Design review of a nanobody against a DUF6894 domain protein

The nanobody covered a surface made of a helix bearing arginines and leucines, the loop that follows it, and a strand near the C-terminus of the target, a DUF6894 domain-containing protein from Sphingomonadales. All structures and outcomes here came from comparing computed models, and none was measured.

Target sequence: MPHFHFHVSNGTGETRDEEGVDLPDLDAAHARALSGIRSILREELGRGVLDFGGMIRITDPQGRLVREVPFDSAVEVRRSGRPR

Starting nanobody: QVQLVESGGGLVQPGGSLRLSCAASGFPPGRFAEQDLGWFRQAPGQGLEAVAAIMAAGGSTYYADSVKGRFTISRDNSKNTLYLQMNSLRAEDTAVYYCAALDDSDDGSPILRLYWGQGTLVTVSS

The two are predicted to dock like this:
């Protein structure tokens, strides 16, 4: 299986994924990045932060960029309307 | 369709108290209990500030340093309602207060949904 690294950057800096993980393909890597972003954003809410300005950079073992996944691509904002 | 409706805002003197409510509707049965919930506020000319949060799992809470000891967040899952008890109010607490819910829907979408209410105005003034 291909090996991917998931490096996180946000308002607090960059967190590098030195170990990485084996996944079947890039679609699986993208889904894992979205799941990671959701976990990060939920944890940040628990600390009183909602910062959508971050991203996960997916790389191969040689450090070559495969895909960037912005935090805001993992979130859908829905503003409540009043009952009419 | 999910809706969040805040109430309980108004004009109050410094040192006073208010209790805000956020009534949720449109969630499937039981789903409100799974939401991570929060109160946010925005004062005129200022950015959005997180005030308090209450997480679904374990019920852990967060409070901004500016409100610790004065504000209490709570939820009643049987009524689909989030509360904010605000005591010892100060002029600096003047803001529009928004209820928010983070829904990690299992509808097959990998997208985290963030619901916002329309806000309720709190004015702390003599």
């Amino acid at each position: 299986m291909p090996h991917f690294h998931f490096h996180v950057s946000n308002g607090t800096g960059e967190t590098r994924d030195e170990e990485g993980v084996d996944l079947p393909d890039l679609d699986a890597a993208h889904a894992r990045a979205l799941s990671g972003i959701r976990s990060i954003l939920r944890e940040e809410l628990g600390r009183g932060v909602l910062d959508f300005g971050g991203m996960i950079r997916i790389t191969d073992p040689q450090g070559r960029l495969v895909r960037e996944v912005p935090f805001d691509s993992a979130v859908e904002v829905r503003r409540s309307g009043r009952p009419r | 369709q999910v809706q969040l409706v805040e109430s309980g805002g108004g004009l109050v003197q410094p040192g006073g108290s208010l209790r805000l409510s956020c009534a949720a509707s449109g969630f499937p049965p039981g789903r409100f209990a799974e939401q991570d919930l929060g109160w946010f506020r925005q004062a005129p000319g200022q950015g959005l500030e997180a005030v308090a949060a209450i997480m679904a799992a374990g019920g852990s809470t967060y409070y901004a340093d500016s409100v610790k000891g004065r504000f209490t967040i709570s939820r009643d899952n049987s009524k689909n309602t989030l509360y904010l008890q605000m005591n010892s109010l100060r002029a600096e607490d003047t803001a529009v207060y928004y209820c928010a819910a983070l829904d990690d829907s299992d509808d097959g979408s990998p997208i985290l949904r963030l619901y916002w209410g329309q806000g309720t105005l709190v004015t702390v003034s003599s």

In the starting model, binder residues Leu112, Leu114 and Trp116 paired backbone to backbone with the target between Ala74 and Ser80. The binder's CDR1 and CDR3 faced target Arg38 and Arg42 on the helix, while CDR2 and nearby framework covered target Leu45 through Leu50. Every substitution below was in the binder, and each mutant was compared with its parent, the best design up to that point.

The first mutant carried D36P in CDR1, and neither it nor the parent was predicted to be the better binder. Asp36 had formed a salt bridge with target Arg42. Proline instead rested against target Arg42 and Leu45, while binder Glu34 and Gln35 picked up hydrogen bonds to that arginine. These contacts may have offset the lost charge pair. The parent was retained.

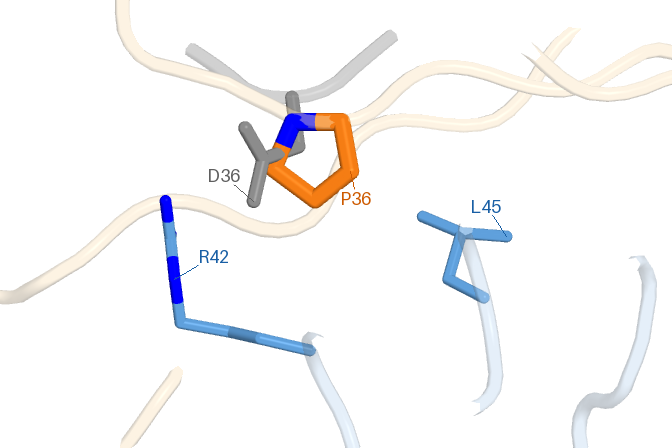
D36P beside target Arg42 and Leu45, with the old side chain in gray, the new one in orange and target residues in blue. Throughout, dashed lines are the polar contacts of just the one model drawn; some don't hold up in repeat predictions, and the text doesn't count them.

Modelling placed D36Q/L112Y below the parent. The mutant could not be positioned reliably on the target. Glutamine removed the charge facing target Arg42, and tyrosine may have been too bulky where Leu112 had fitted against target Arg38 and Leu41, but the effects could not be separated.

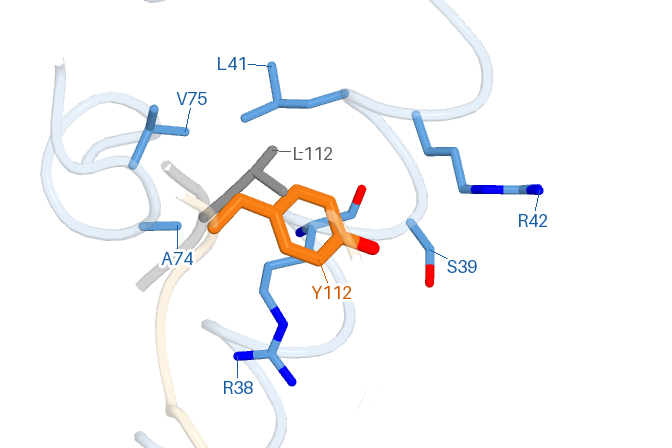
L112Y with target Arg38, Ser39, Leu41, Arg42, Ala74 and Val75.

D36E was expected to leave the nanobody about as able to bind as before. The longer acid preserved the salt bridge to target Arg42 and also lay against that residue. The extra reach brought no evident advantage, so Asp36 stayed.

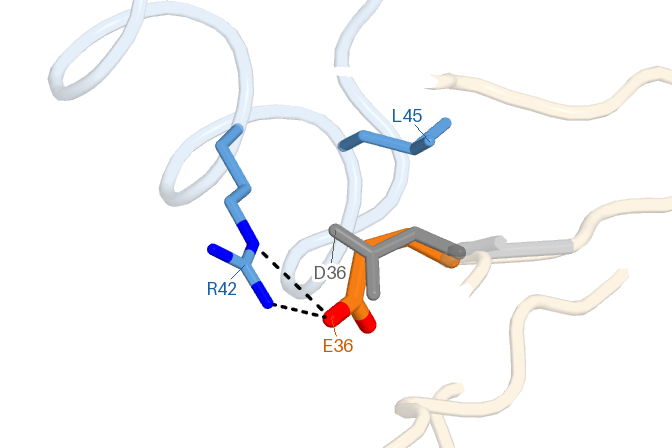
D36E with target Arg42 and Leu45.

The predicted effect of Y62L/Y115F on binding was strongly negative. In the parent, Tyr62 of CDR2 had covered target Arg47 and Gly48, and Tyr115 of CDR3 had leaned on target Arg78. Losing the flat ring of the former or the hydroxyl of the latter could have mattered, but no dependable complex emerged to suggest which.

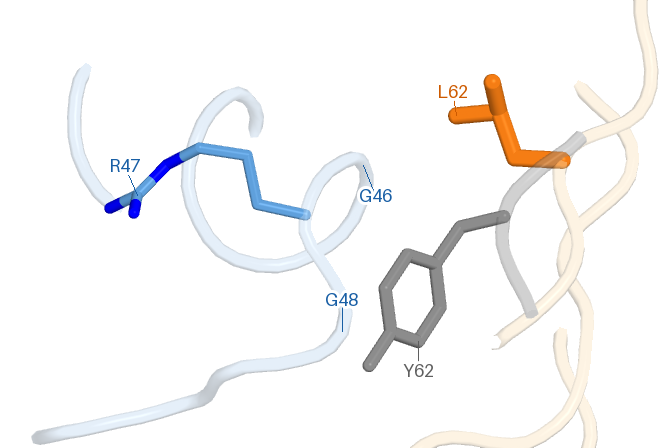
Y62L with target Gly46, Arg47 and Gly48.

Checked in silico, M55N looked like a wash and was not kept. Met55 in CDR2 had touched target Gly46, whereas the shorter, polar asparagine found no consistent partner. That contact therefore seemed to contribute little.

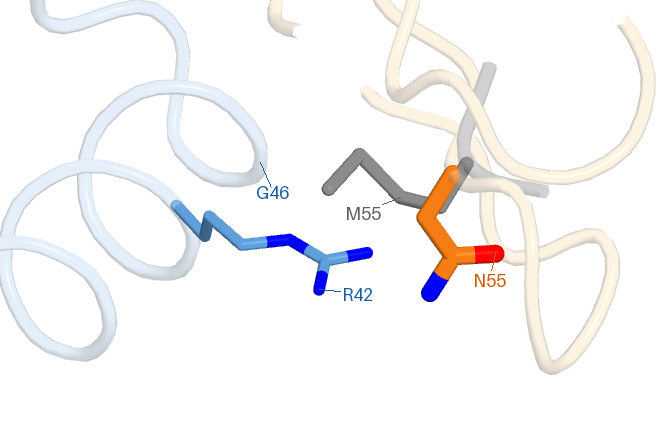
M55N with target Arg42 and Gly46.

D36K/S109E was predicted to make the nanobody bind worse. Lysine put a positive charge where Asp36 had paired with target Arg42, and glutamate replaced a CDR3 serine that only grazed target Arg38. Repulsion at position 36 was a plausible cause, though the mutant's placement was uncertain and neither substitution was tried alone.

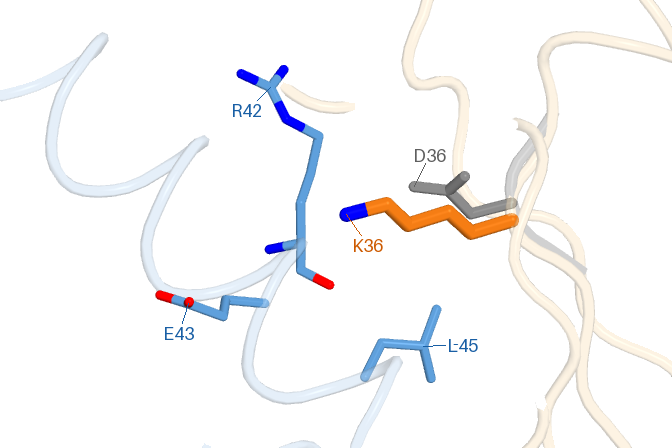
D36K with target Arg42, Glu43 and Leu45.

Between Y62H/L112V and the parent, the better predicted binder was the parent. Both side chains became smaller, which may have loosened the cover over target Arg47 and Gly48 or left position 112 short of target Arg38 and Leu41. With no trustworthy model of the complex, both explanations remained open.

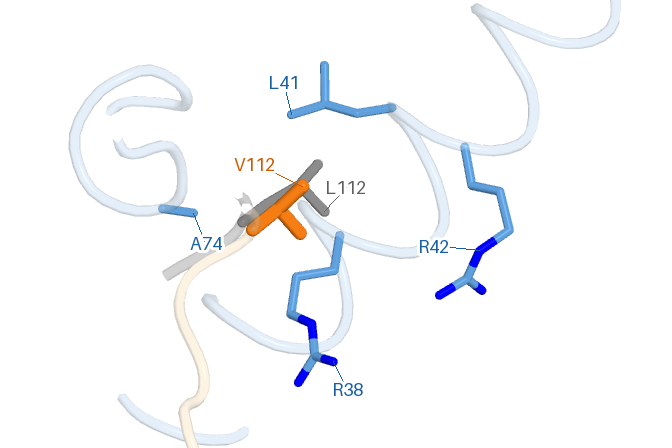
L112V with target Arg38, Leu41, Arg42 and Ala74.

The calculation put D104Q roughly level with the parent. Asp104 in CDR3 had formed salt bridges with target Arg38 and Arg42. Glutamine lay against Arg42 and hydrogen-bonded to it, while the backbone of binder Pro110 lost its bond to target Arg38. A neutral polar group apparently sufficed here, but the aspartate was retained.

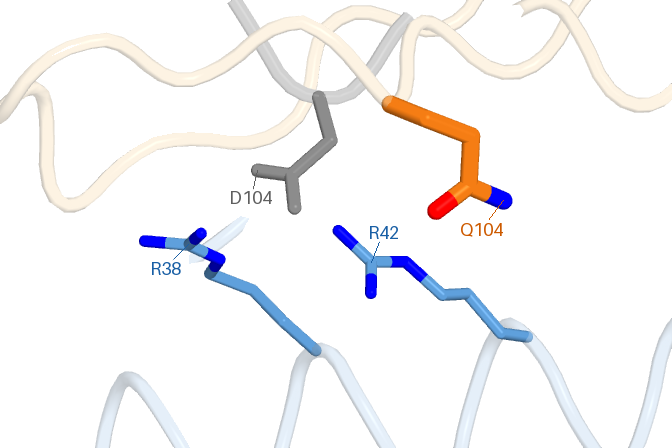
D104Q with target Arg38 and Arg42.

P110G was expected to leave the nanobody better able to bind, and this mutant became the parent. Glycine gave up the proline's contact with target Leu34 but kept the backbone hydrogen bond to target Arg38. The contacts did not explain the gain; a more flexible backbone may have let CDR3 settle more easily beside the target strand.

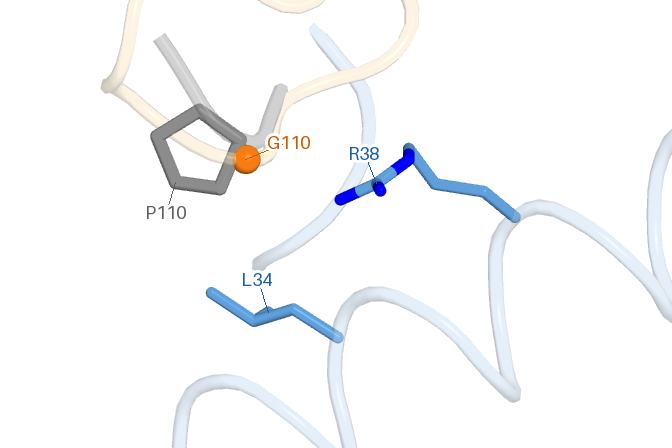
P110G with target Leu34 and Arg38.

The computed effect of A53V on binding was large and positive, and it was carried forward with Gly110. This CDR2 position met target Leu45 both before and after. Valine's additional methyl groups probably filled space that alanine had left open, burying the leucine more snugly without needing a new partner.

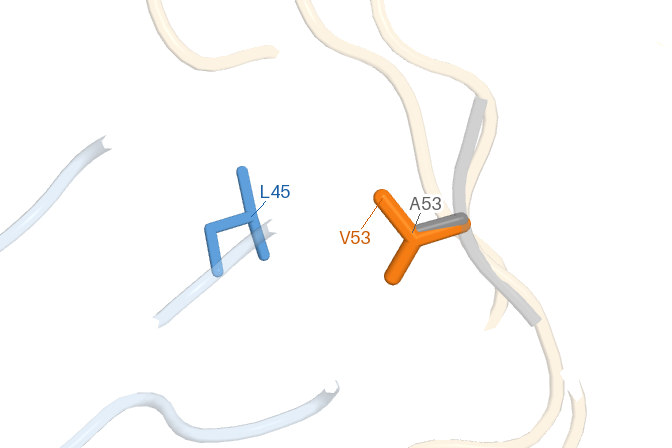
A53V with target Leu45.

In silico, Y115E looked like a downgrade. Glutamate still lay against target Arg78 and added hydrogen bonding to target Ser80, but formed no salt bridge with the arginine. The broad tyrosine ring may have been the better surface for that side chain, and exposed hydrogen bonds often gain little because water competes for them.

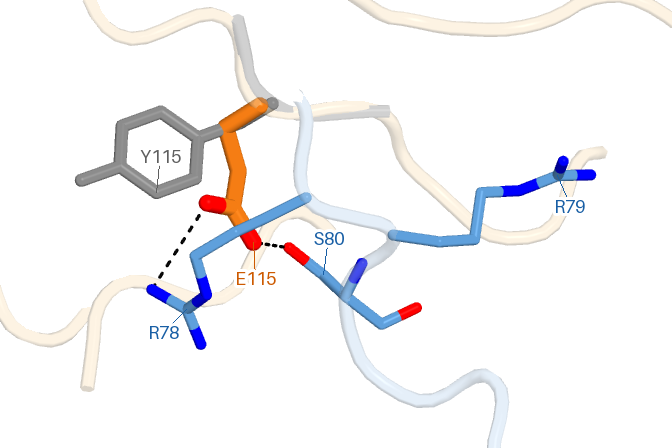
Y115E with target Arg78, Arg79 and Ser80.

L114G made the nanobody bind far worse in the prediction. Leu114 in CDR3 had tucked against target Leu50 and Phe52 while its backbone paired with target Glu76 and Arg78. The mutant had no reliable bound arrangement. Glycine probably removed a hydrophobic anchor and may also have loosened the paired strand.

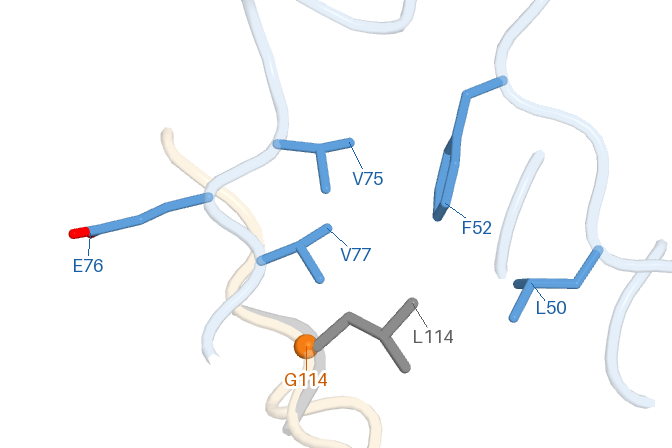
L114G with target Leu50, Phe52, Val75, Glu76 and Val77.

Of Q35A/D103T and the parent, the mutant was the better predicted binder, and both substitutions were carried forward. Neither Gln35 in CDR1 nor Asp103 in CDR3 had made lasting contact, and their replacements only brushed target Arg42. Nearby, however, binder Glu34 and Leu102 gained backbone hydrogen bonds to that arginine, and binder Phe40 met target Leu45, although binder Asp104 and Ile111 lost some packing. The benefit seemed indirect, perhaps a resettling of the loops around the arginine, and could not be assigned to either substitution.

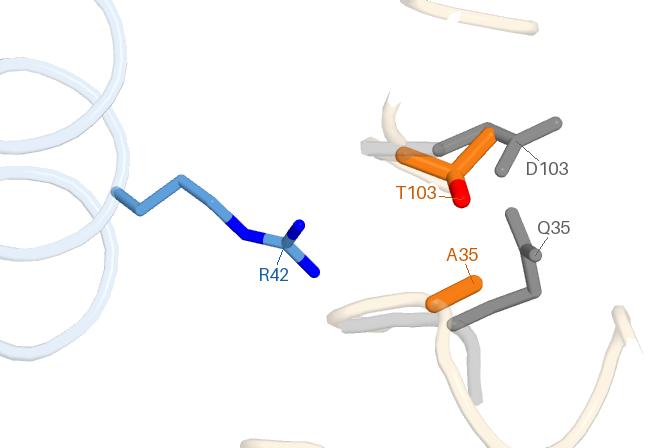
Q35A/D103T with target Arg42.

Modelling ranked T103A about even with the new parent, so Thr103 stayed. Alanine, like threonine, scarcely reached target Arg42, while binder Ile111 and Leu112 added packing along the target strand. Threonine's hydroxyl and branching thus appeared unnecessary.

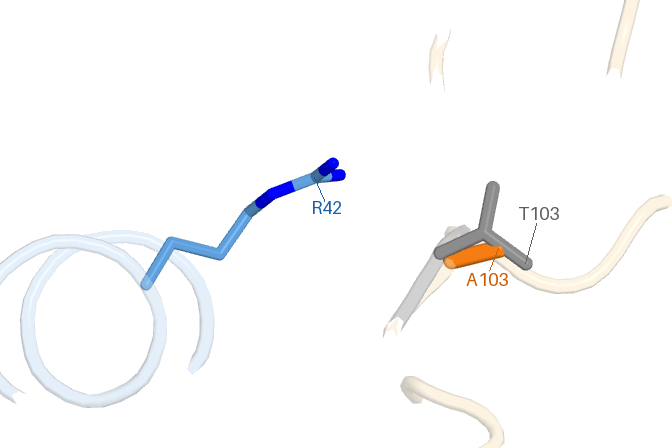
T103A with target Arg42.

E34R/R113I was expected to leave binding much as it was, and was not adopted. Binder position 34 held target Arg42 through its backbone, a bond that survived the charge reversal. Ile113 lost the salt bridge to target Glu76 but stayed against target Arg78 without placing a like charge beside it. Those changes may have cancelled.

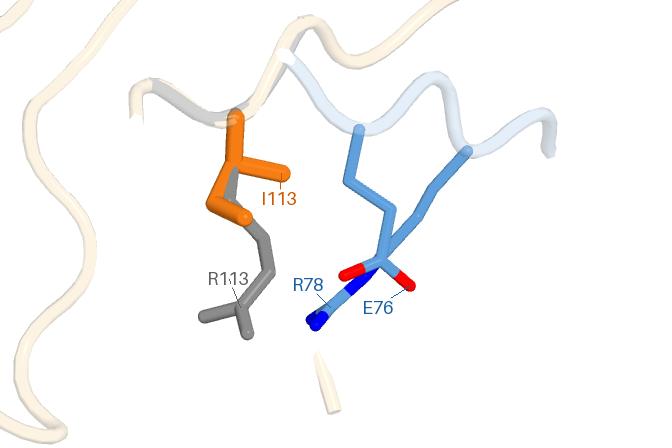
R113I with target Glu76 and Arg78.

The modelled effect of L114K on binding was sharply negative. Lysine kept the backbone pairing with target Glu76 and Arg78 and the contact with target Val77, but no longer engaged target Leu50 or Phe52. Binder Phe40 also came away from target Leu45. Since the pairing survived, the result suggested that this nonpolar patch needed a hydrophobic side chain in its own right.

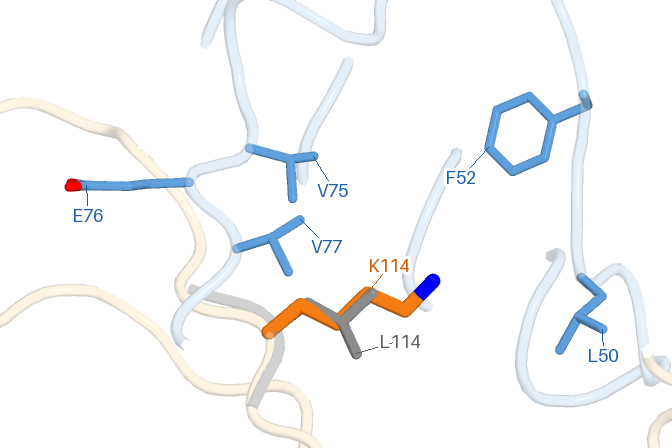
L114K with target Leu50, Phe52, Val75, Glu76 and Val77.

A computational check of D36E/V53A indicated a step down. Glu36 kept the salt bridge to target Arg42 and reached target Leu45, but Ala53 only skimmed target Leu45 and Gly46. Binder Leu102 also lost its backbone bond to the arginine. Given the earlier single substitutions at these positions, removal of the valine was the likelier cause.

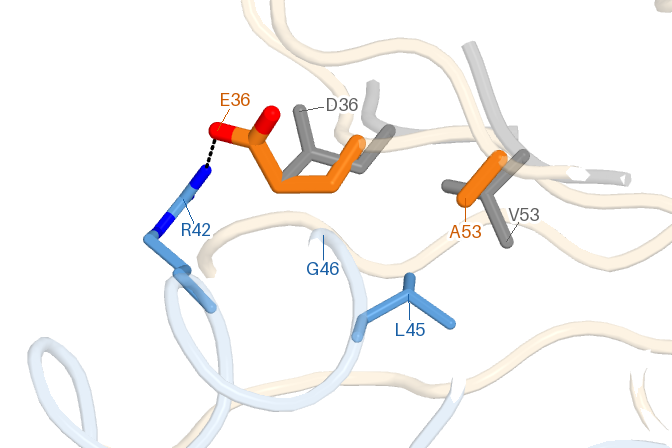
D36E/V53A with target Arg42, Leu45 and Gly46.

R113V/L114D was predicted to make the nanobody bind much worse. Val113 touched target Glu76 without the former salt bridge. Asp114 still met target Phe52 and found a salt bridge to target Arg82, but lost target Leu50, Val77 and its backbone pairing; binder Trp116 also lost its pairing with target Arg78. A charge in the hydrophobic patch probably disturbed the strand, in keeping with the other replacements of Leu114, though Val113 may have contributed.

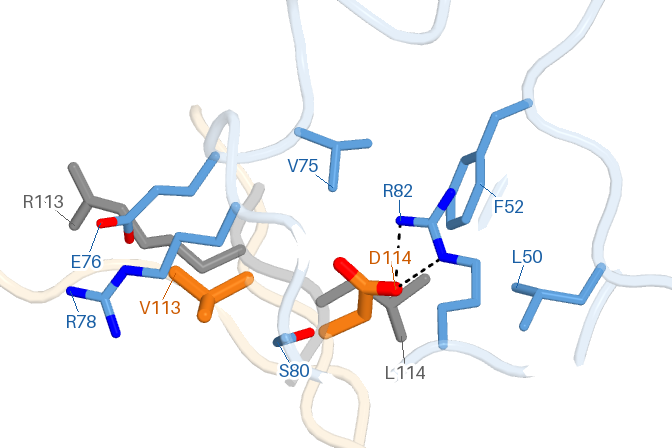
R113V/L114D with target Leu50, Phe52, Val75, Glu76, Arg78, Ser80 and Arg82.

When D36E alone was set against this parent, neither emerged as the better predicted binder, and Asp36 remained. The salt bridge to target Arg42 persisted with added packing, while binder Glu34 and Leu102 lost their backbone bonds to it. The tie supported attributing the decline of D36E/V53A to the loss of Val53.

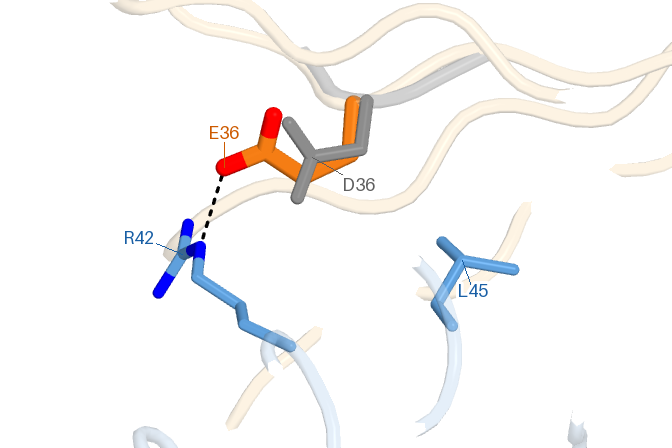
D36E with target Arg42 and Leu45.

The best design overall carried Q35A/A53V/D103T/P110G. It was predicted to bind far better than the starting nanobody, and its interface was modelled with confidence.

Final nanobody: QVQLVESGGGLVQPGGSLRLSCAASGFPPGRFAEADLGWFRQAPGQGLEAVAVIMAAGGSTYYADSVKGRFTISRDNSKNTLYLQMNSLRAEDTAVYYCAALTDSDDGSGILRLYWGQGTLVTVSS

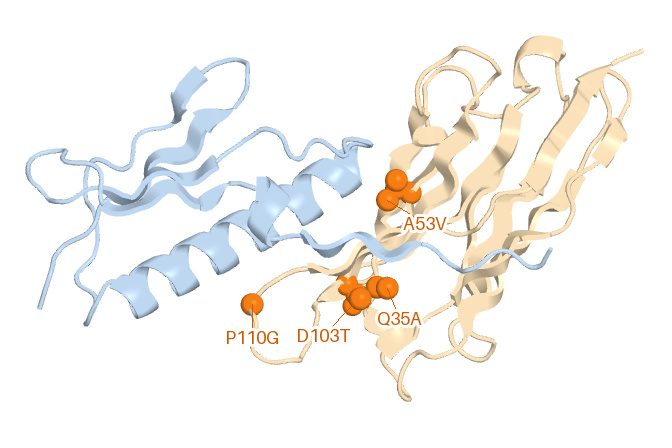
The whole final complex, with the target in pale blue, the binder in pale orange and side chains that differ from the start as orange spheres.

For this target, the predictions favored a binder that paired its backbone with the target strand through positions 112, 114 and 116, with hydrophobic side chains alongside. Leucine at 114, against target Leu50, Phe52 and Val77, was the clearest requirement: every mutant with glycine or a charge there fared far worse. Valine was strongly preferred to alanine at binder position 53, where it joined binder Phe40 and Leu102 around target Leu45. Tyrosine was preferred to glutamate at 115, beside target Arg78. Binder Tyr62 and Leu112 also seemed worth keeping, although that evidence came only from double mutants.

Along the helix, the predictions favored glycine over proline at binder position 110, and alanine at 35 together with a small neutral residue at 103. Target Arg42 was held by a mixture of acids and backbone hydrogen bonds, with some latitude: binder position 36 accepted aspartate, glutamate or proline, and 104 accepted aspartate or glutamine. Glutamine and lysine at 36 appeared only in poorer double mutants and warranted caution. Binder positions 34, 55 and 113 looked tolerant. Above all, the models argued against giving up close nonpolar packing in exchange for an extra salt bridge or hydrogen bond.